# Designing a minibinder for a putative gamma-glutamylcyclotransferase

The target is a putative gamma-glutamylcyclotransferase from Pseudomonadota.

Target sequence: MDHCFTYGSLMCEDIFTAVTGLVLRPEAAVLEGYARHPVIGTDYPGVRRRDGARVPGRLYRNVSPAGVAYLDRFEGDEYRRERLEVTLCDGHTVAAWVYVFDTAQGHRLDAGPWDFEHFLREGKARFLLRHPPAPL

Starting minibinder sequence: MKITKEEFLKLFAQFMRRLKDNRDSPDAGEIRRAFFWMMLALFELMENDNGLNEEERAEFLDFIKELFGEFS

A model of the two together, with the target as the first chain:
């Protein structure tokens, strides 16, 4: 069972459950050394390495192997799954899977920050309509 | 686009019927996830129109999440 750190649409428990079939309670976590940016033309973000930056997100513990397989399919080839250390609210670190934006597609990341609260208000419905799960 | 609470509930009932009718198909898991996704999208579209209040929206979302657990 692996942990998964989320920083975009999957921070929404309902989206995570819709993708994985799992009902898990996430906890706040931070990914150090990365920056979160919008993917141009979309409502979702990517992260890339950026010394001194940090990404707030949510950690889902004990994601089943089937859950990870569903996440891989959902994220597709725009992202690479990497095992990274994330920091919990109490200062402890844990290893977790993180979907890092493909460096070959880095031109698709906007320069500014991605705003999760804006996503919740304005982008979530559009995102759900545009990105239904692909058939297995 | 405007979706009323009554339209949402009708669509939800139709999706639930389709889930039950397909529970034994080889694609049942994919069908459940696709319908849950569509219901989430419709639920979010009501935020732009007069529809469910925040309490009703939360109750529907929790119900949908529990249903996925029952069929996963």
């Amino acid at each position: 069972m692996d942990h998964c750190f989320t920083y975009g649409s999957l921070m929404c428990e309902d989206i995570f459950t819709a993708v994985t079939g799992l009902v898990l309670r996430p906890e706040a976590a931070v990914l150090e050394g990365y920056a979160r940016h919008p993917v141009i033309g979309t409502d979702y973000p990517g992260v890339r390495r950026r010394d001194g930056a940090r990404v707030p997100g949510r950690l889902y513990r004990n994601v089943s192997p089937a859950g990870v397989a569903y996440l891989d399919r959902f994220e597709g080839d725009e992202y690479r799954r990497e095992r990274l250390e994330v920091t919990l609210c109490d200062g402890h670190t844990v290893a977790a899977w993180v979907y890092v934006f493909d460096t070959a597609q880095g031109h698709r990341l906007d320069a500014g920050p991605w705003d999760f609260e804006h996503f919740l208000r304005e982008g979530k419905a559009r995102f759900l309509l545009r990105h239904p799960p692909a058939p297995l | 686009m405007k979706i009323t609470k009554e339209e949402f509930l009708k669509l939800f009932a139709q999706f639930m019927r389709r889930l039950k009718d397909n529970r034994d198909s080889p694609d049942a898991g994919e069908i459940r996830r696709a319908f849950f996704w569509m219901m989430l999208a419709l639920f979010e579209l009501m935020e732009n129109d007069n529809g469910l209040n925040e309490e009703e929206r939360a109750e529907f979302l929790d119900f949908i999440k529990e249903l996925f657990g029952e069929f996963s």

Every structure and binding outcome here is a computer prediction, and none has been measured.

## Round 1: W37S/S72E

The W37S/S72E variant makes a weaker predicted interaction than the starting design. In the binder's second helix, a large aromatic side chain gives way to a small polar one, while the end of the chain gains a negative charge. Neither design settles into a reliable position on the target, so contacts cannot explain the decline. The starting design remains the current lead.

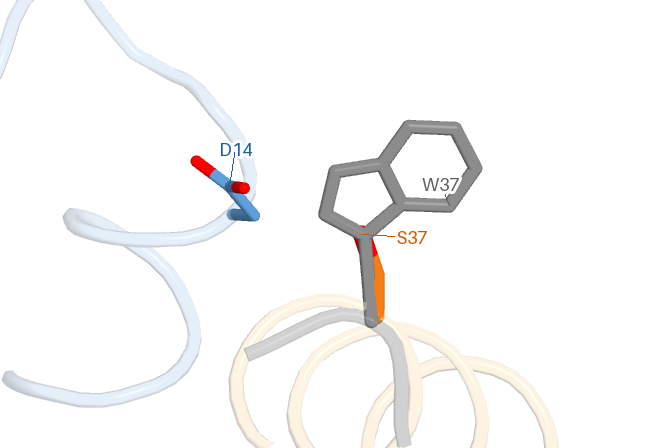
W37S near target D14, with the old binder laid onto the new pose, the old side chain in gray, the new one in orange and the target in blue. In every panel, a dashed line is a polar contact in that particular model; only those that persist from model to model count as bonds in the text.

## Round 2: K20L/L45H/N48E/L61E

Once K20L/L45H/N48E/L61E is introduced, the design is expected to bind more weakly. The binder's first helix trades a lysine for leucine, its second and third helices each trade a leucine for something more polar, and loop position 48 becomes acidic. With no trustworthy placement before or after, no single substitution can be blamed. The set is dropped.

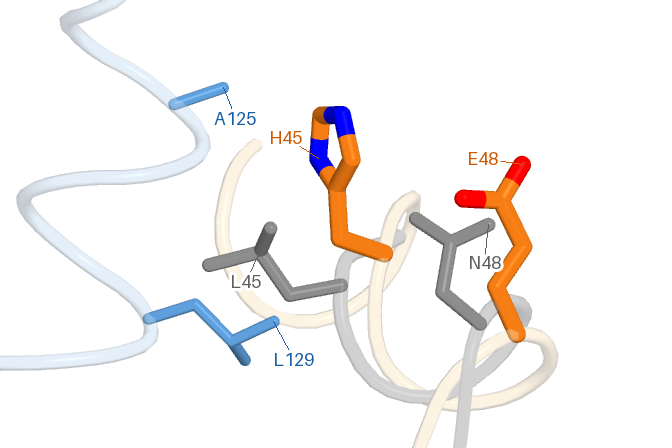
L45H and N48E beside target A125 and L129, with the old binder laid onto the new pose.

## Round 3: F36R/A41Y

When F36R/A41Y is applied, the modelled hold on the target weakens. Both sites lie in the binder's second helix, where an aromatic ring becomes a charged arginine and a small alanine becomes a bulky tyrosine. How the proteins meet is still uncertain, leaving the cause open, and the starting design stays.

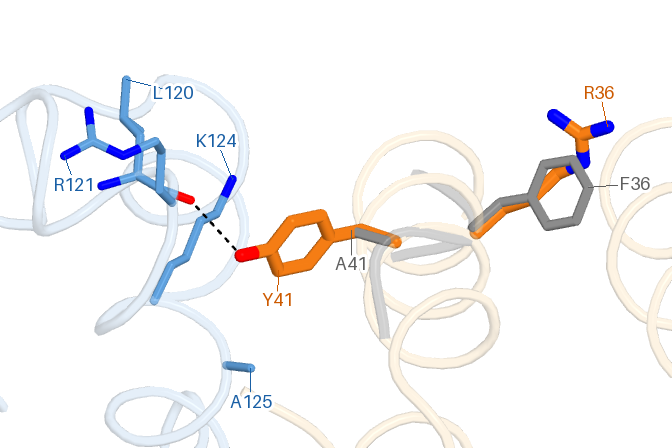
A41Y and F36R overlaid near target L120, R121, K124 and A125.

## Round 4: E30W/R33Y

Predicted binding after E30W/R33Y is weaker. Two charged residues about a turn apart on the binder's second helix become aromatic. Such rings can bury plenty of surface when they find a matching site, but no dependable binding arrangement emerges here. Neither is kept.

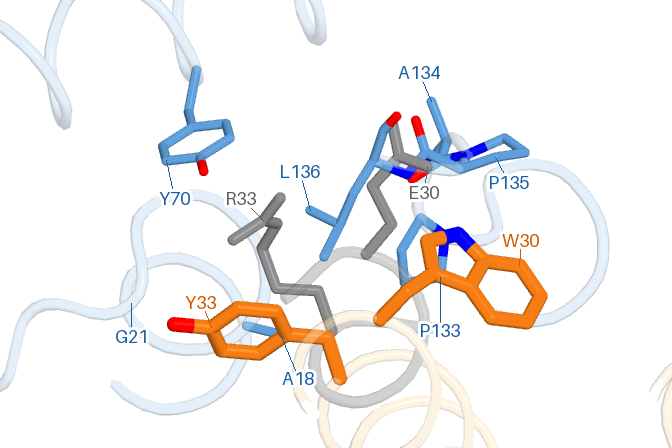
R33Y and E30W with target residues including A18, Y70, P133 and P135.

## Round 5: A41D/L61D

A41D/L61D is predicted to make the binder less potent than the current lead. It replaces nonpolar residues in the binder's second and third helices with aspartate, which is a poor helix former and costly to bury. That might unsettle the fold, although there are no reliable contacts to check. The starting design is retained.

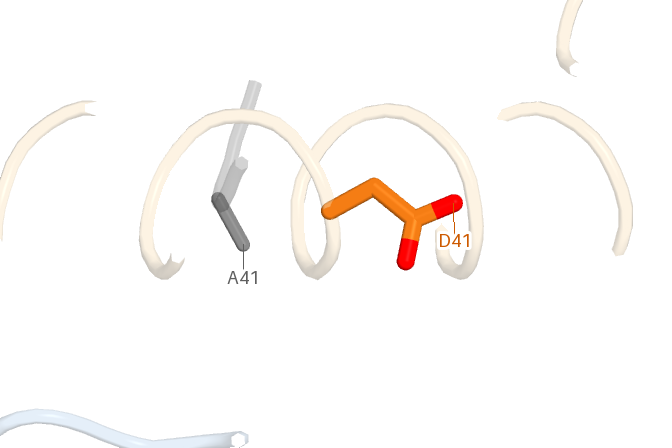
A41D in an overlay, with no target residue close enough to draw.

## Round 6: I3L/K20L/E44A/N48E

The computed interaction of the I3L/K20L/E44A/N48E variant gains strength over the current lead. The binder now has a credible position on the target, with A44 in its second helix resting against target A125. Swapping a long, charged glutamate for a methyl group plausibly lets the two helices approach closely.

The binder's new L3, L20 and E48 make no consistent target contact at this stage. They could still act indirectly, so A44 cannot take sole credit. All four substitutions carry forward.

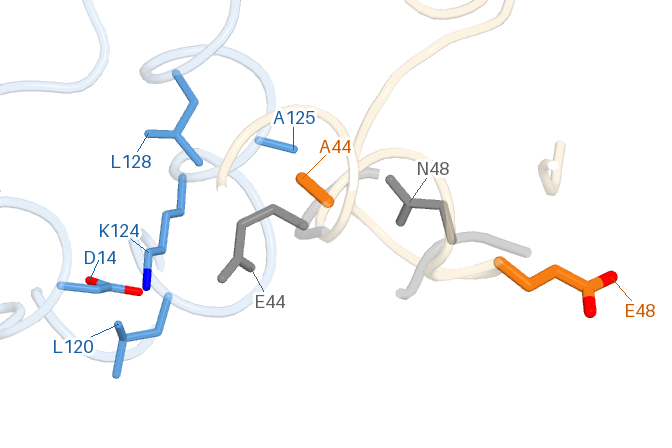
E44A and N48E with target D14, L120, K124, A125 and L128.

## Round 7: L45H

With L45H in place, the design becomes a tighter binder in the prediction. The leucine at this second-helix position had no lasting contact with the target, whereas histidine lies against target A125 and L129. Its flat, partly polar ring may suit the edge of that nonpolar patch. L45H was also in the set rejected in round 2, a reminder that a group's result is no verdict on each member. It joins the current lead.

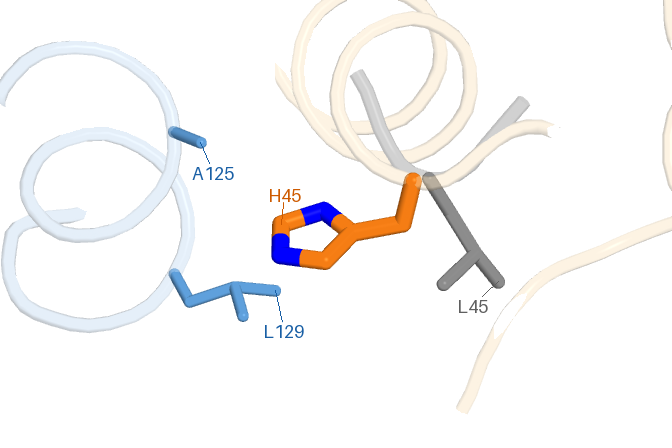
L45H beside target A125 and L129.

## Round 8: A44I/H45W

When A44I/H45W is applied, the grip on the target is expected to weaken sharply. Binder A44 and H45 both touched target A125, and H45 also reached target L129. With both side chains enlarged, the binder can no longer be placed reliably. Crowding between closely spaced helices is a reasonable inference, though either substitution could be responsible. Both are discarded.

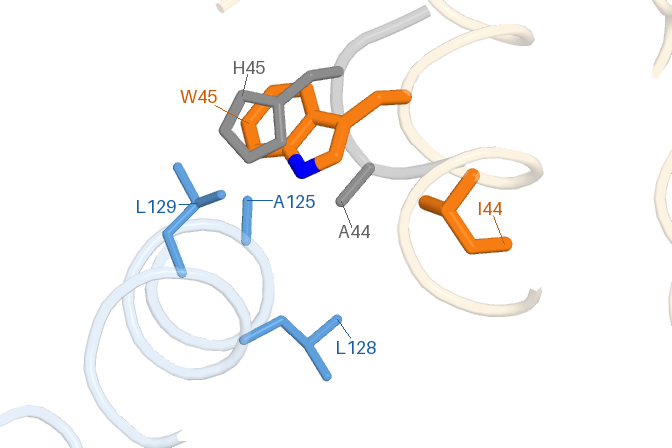
H45W and A44I laid onto the earlier pose, near target A125, L128 and L129.

## Round 9: P26M/L40I

Modelled binding after P26M/L40I is stronger. In a binder loop, P26 made no steady contact, while the longer, flexible methionine reaches the nonpolar P135 and L136 in the target's tail. In the binder's second helix, I40 meets target D14 and L128, just as leucine did.

The whole binder also shifts. Its M1 backbone gains hydrogen bonds to target E122 and R126, and its K2 settles against E122. Meanwhile, binder R33 leaves target T20 and G21 and loses a hydrogen bond to target Y70. The benefit could come from either substitution or the repositioning, and both substitutions are kept.

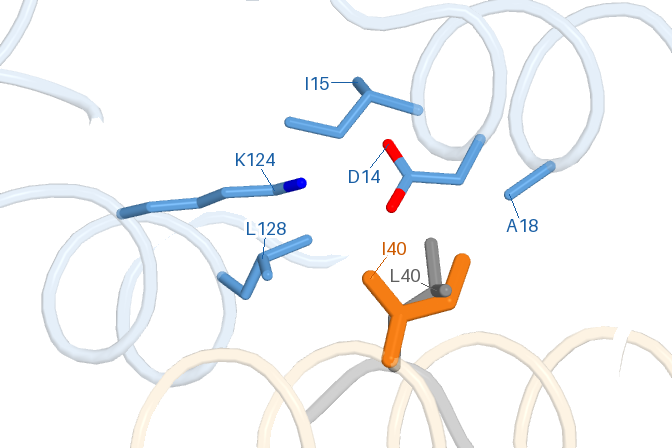
L40I among target D14, I15, A18, K124 and L128.

## Round 10: K2P/F15L

K2P/F15L is expected to render the binder more potent than the current lead. Each position keeps its partners: binder P2 touches target E122, and L15 in the binder's first helix touches target L129, P132 and L136. Elsewhere, binder F12 gains contact with target L129, while binder N22 and R33 lose contact with target L136 and P133, respectively.

Proline may stiffen the start of the chain, and the smaller leucine may let the first helix settle more comfortably, but the contacts offer no clear explanation. The pair carries forward.

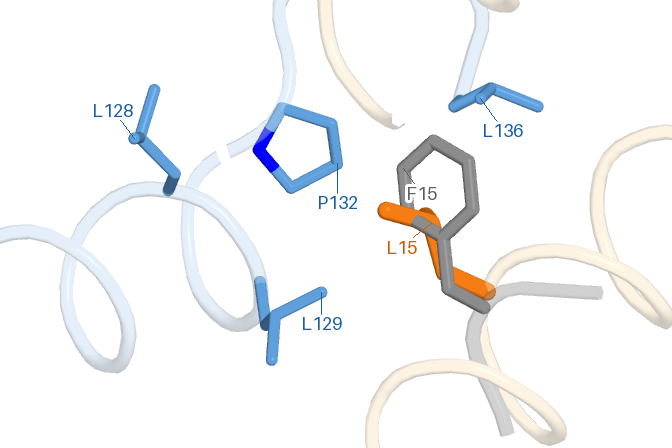
F15L with target L128, L129, P132 and L136.

## Round 11: M1S/L11E

The M1S/L11E variant loses a great deal of predicted binding strength against the current lead. Binder M1 formed hydrogen bonds to target E122 and R126 through its backbone, which serine could in principle also do. L11, in the binder's first helix, made a nonpolar contact with target L129 and now becomes charged. The variant has no convincing position on the target, and this round alone cannot separate the two effects. It is set aside.

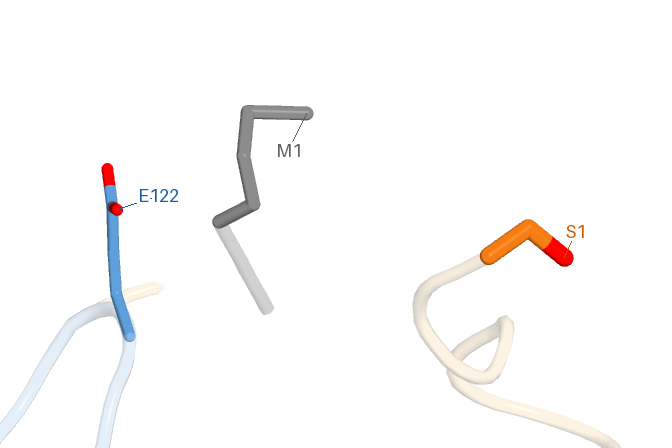
M1S laid onto the earlier pose beside target E122.

## Round 12: L11E

Once L11E is introduced alone, the design becomes a far weaker binder by prediction. It again lacks a reliable placement, so M1S is not needed for a loss like that of round 11. In this sequence context, glutamate apparently cannot stand in for the leucine that lay against target L129, perhaps because it offers less nonpolar surface or alters the binder's charge balance. The current lead is unchanged.

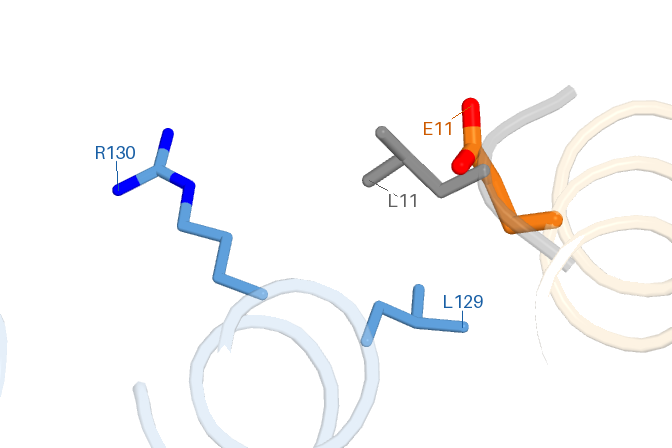
L11E near target L129 and R130.

## Round 13: F12W/R18Y

When F12W/R18Y is applied, the computed association with the target weakens greatly. Both sites are in the binder's first helix, where F12 touched target L129, and R18 lay along target L136 and formed a hydrogen bond to its backbone. Tryptophan may be too bulky, and tyrosine may fail to reproduce arginine's flexible reach. Without a well-defined complex for the variant, both remain guesses. Neither substitution is adopted.

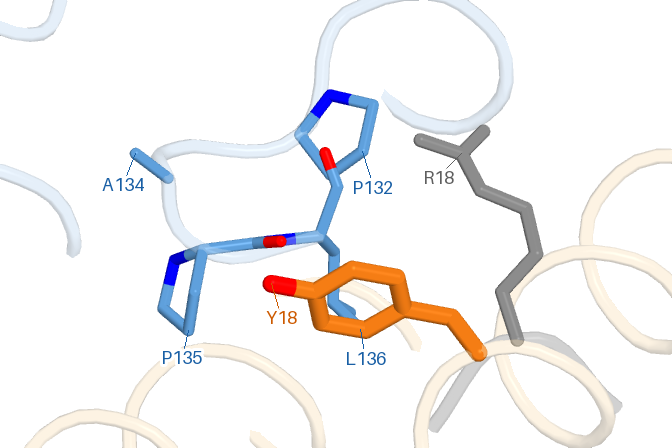
R18Y laid onto the earlier pose, with target P132, A134, P135 and L136.

## Round 14: M1R/A44L

Predicted binding after M1R/A44L is much weaker. Binder M1 supplied backbone hydrogen bonds to target E122 and R126, and binder A44 fitted against target K124 and A125. The variant finds no dependable fit.

As in round 8, a larger residue at position 44 accompanies a steep loss, suggesting that space there is tight. Neither round isolates that change, however, and an arginine at position 1 might also be repelled by target R126. The current lead stays.

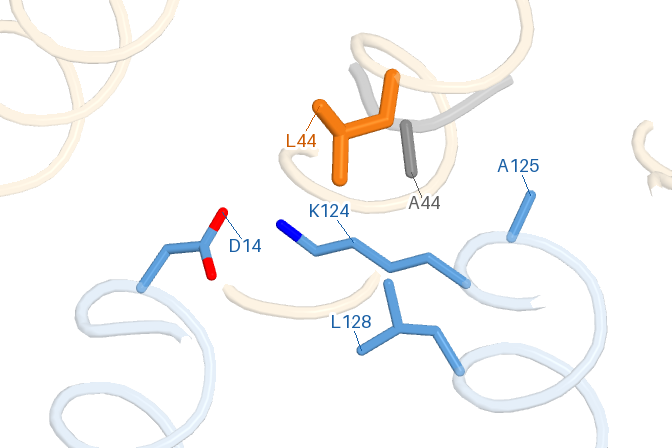
A44L laid onto the earlier pose, near target D14, K124, A125 and L128.

## Round 15: R18Y/M26S/W37V/E48F

R18Y/M26S/W37V/E48F is predicted to leave the binder far less potent than the current lead. W37, in the binder's second helix, nestled among target I15, A18, V19, F74, F127, L128, H131, P132 and P133, with a hydrogen bond to the L128 backbone. Valine's side chain can neither fill that largely hydrophobic pocket nor donate the bond.

The binder's loop residue E48 had come to touch target R121 and E122 and form hydrogen bonds to the backbone of K124 and A125, which a phenylalanine side chain cannot make. Binder R18 and M26 both held the target's tail. Any of these changes could explain why the variant has no reliable placement, and all are rejected.

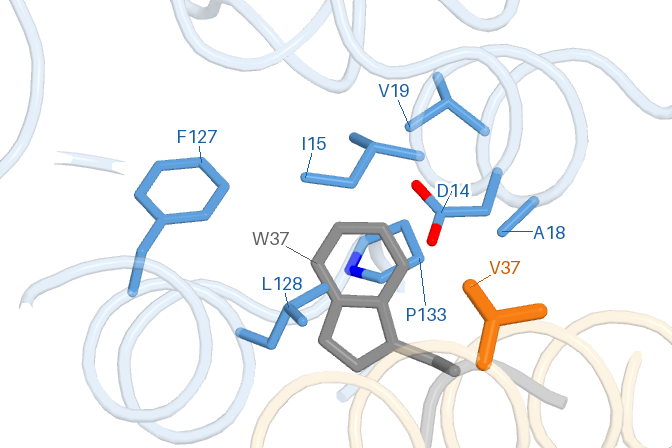
W37V laid onto the earlier pose, among target residues including I15, A18, V19, F127 and L128.

## Round 16: L11E/M39R

The modelled interaction of the L11E/M39R variant gains strength over the current lead. Binder E11 keeps the contact that leucine made with target L129 and adds a salt bridge to target R130. Binder F8, R33 and F36 gain contacts with target A125, P133 and T17, respectively, while binder L3 loses target A125 and binder L15 loses target L136.

Since L11E alone fared far worse on the same lead, M39R makes the difference. Yet R39, in the binder's second helix, has no steady target contact, and neither did the methionine. Its effect is presumably indirect, perhaps offsetting the added negative charge or adjusting how the helices sit together. Both substitutions are kept.

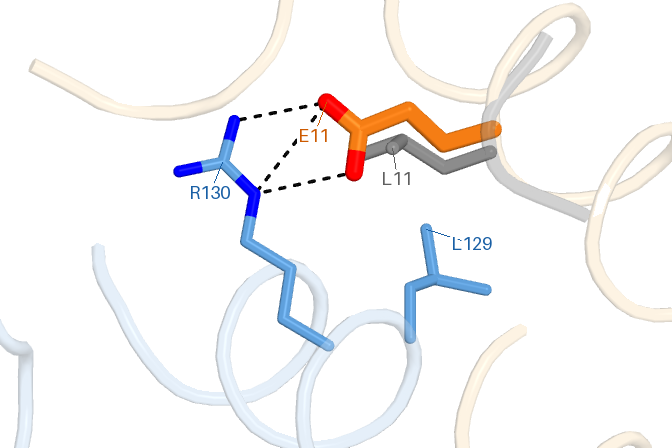
L11E with target L129 and R130.

## The final design

The round 16 design is the best overall, with far stronger predicted binding than the start and a confidently modelled interface. It carries K2P/I3L/L11E/F15L/K20L/P26M/M39R/L40I/E44A/L45H/N48E.

Final sequence: MPLTKEEFLKEFAQLMRRLLDNRDSMDAGEIRRAFFWMRIALFAHMEEDNGLNEEERAEFLDFIKELFGEFS

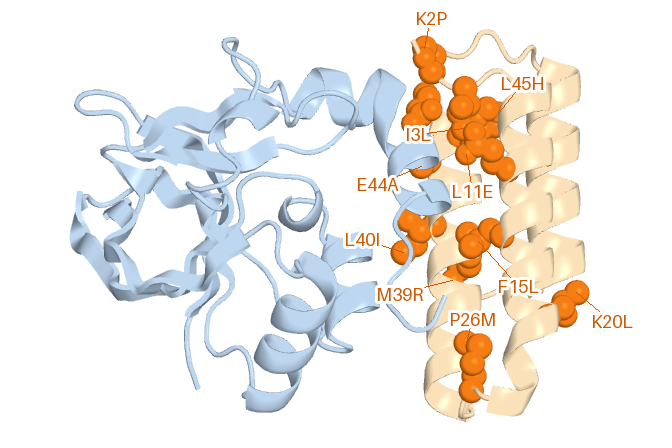
The whole final complex, with the target in pale blue, the binder in pale orange and side chains that differ from the start as orange spheres.

## What this target wants from a binder

The predictions favor a hydrophobic center built around binder W37, which fills a target pocket and forms a hydrogen bond to the backbone of target L128. Binder I40 and A41 also cover L128, while binder F8, F12 and L15 gather around target L129. A small residue appears to suit binder position 44, opposite target K124 and A125. Histidine at binder position 45 helps when introduced, although it has no steady contact in the final complex.

Around that center, the favored design uses glutamate at 48 for the backbone of target K124 and A125, arginines at 18 and 33 for the backbone of target L136 and A18, and methionine at 26 against target P135. The backbone of its first residue engages target E122 and R126. Glutamate at binder position 11 pairs with target R130, but is favored only alongside binder R39 among the variants tried.

The predictions argue against L11E alone, and against combinations that add bulk at binder positions 44 and 45, replace R18 with tyrosine, or remove W37 and E48. Most of these warnings come from grouped substitutions, so they apply more firmly to the combinations than to any one residue.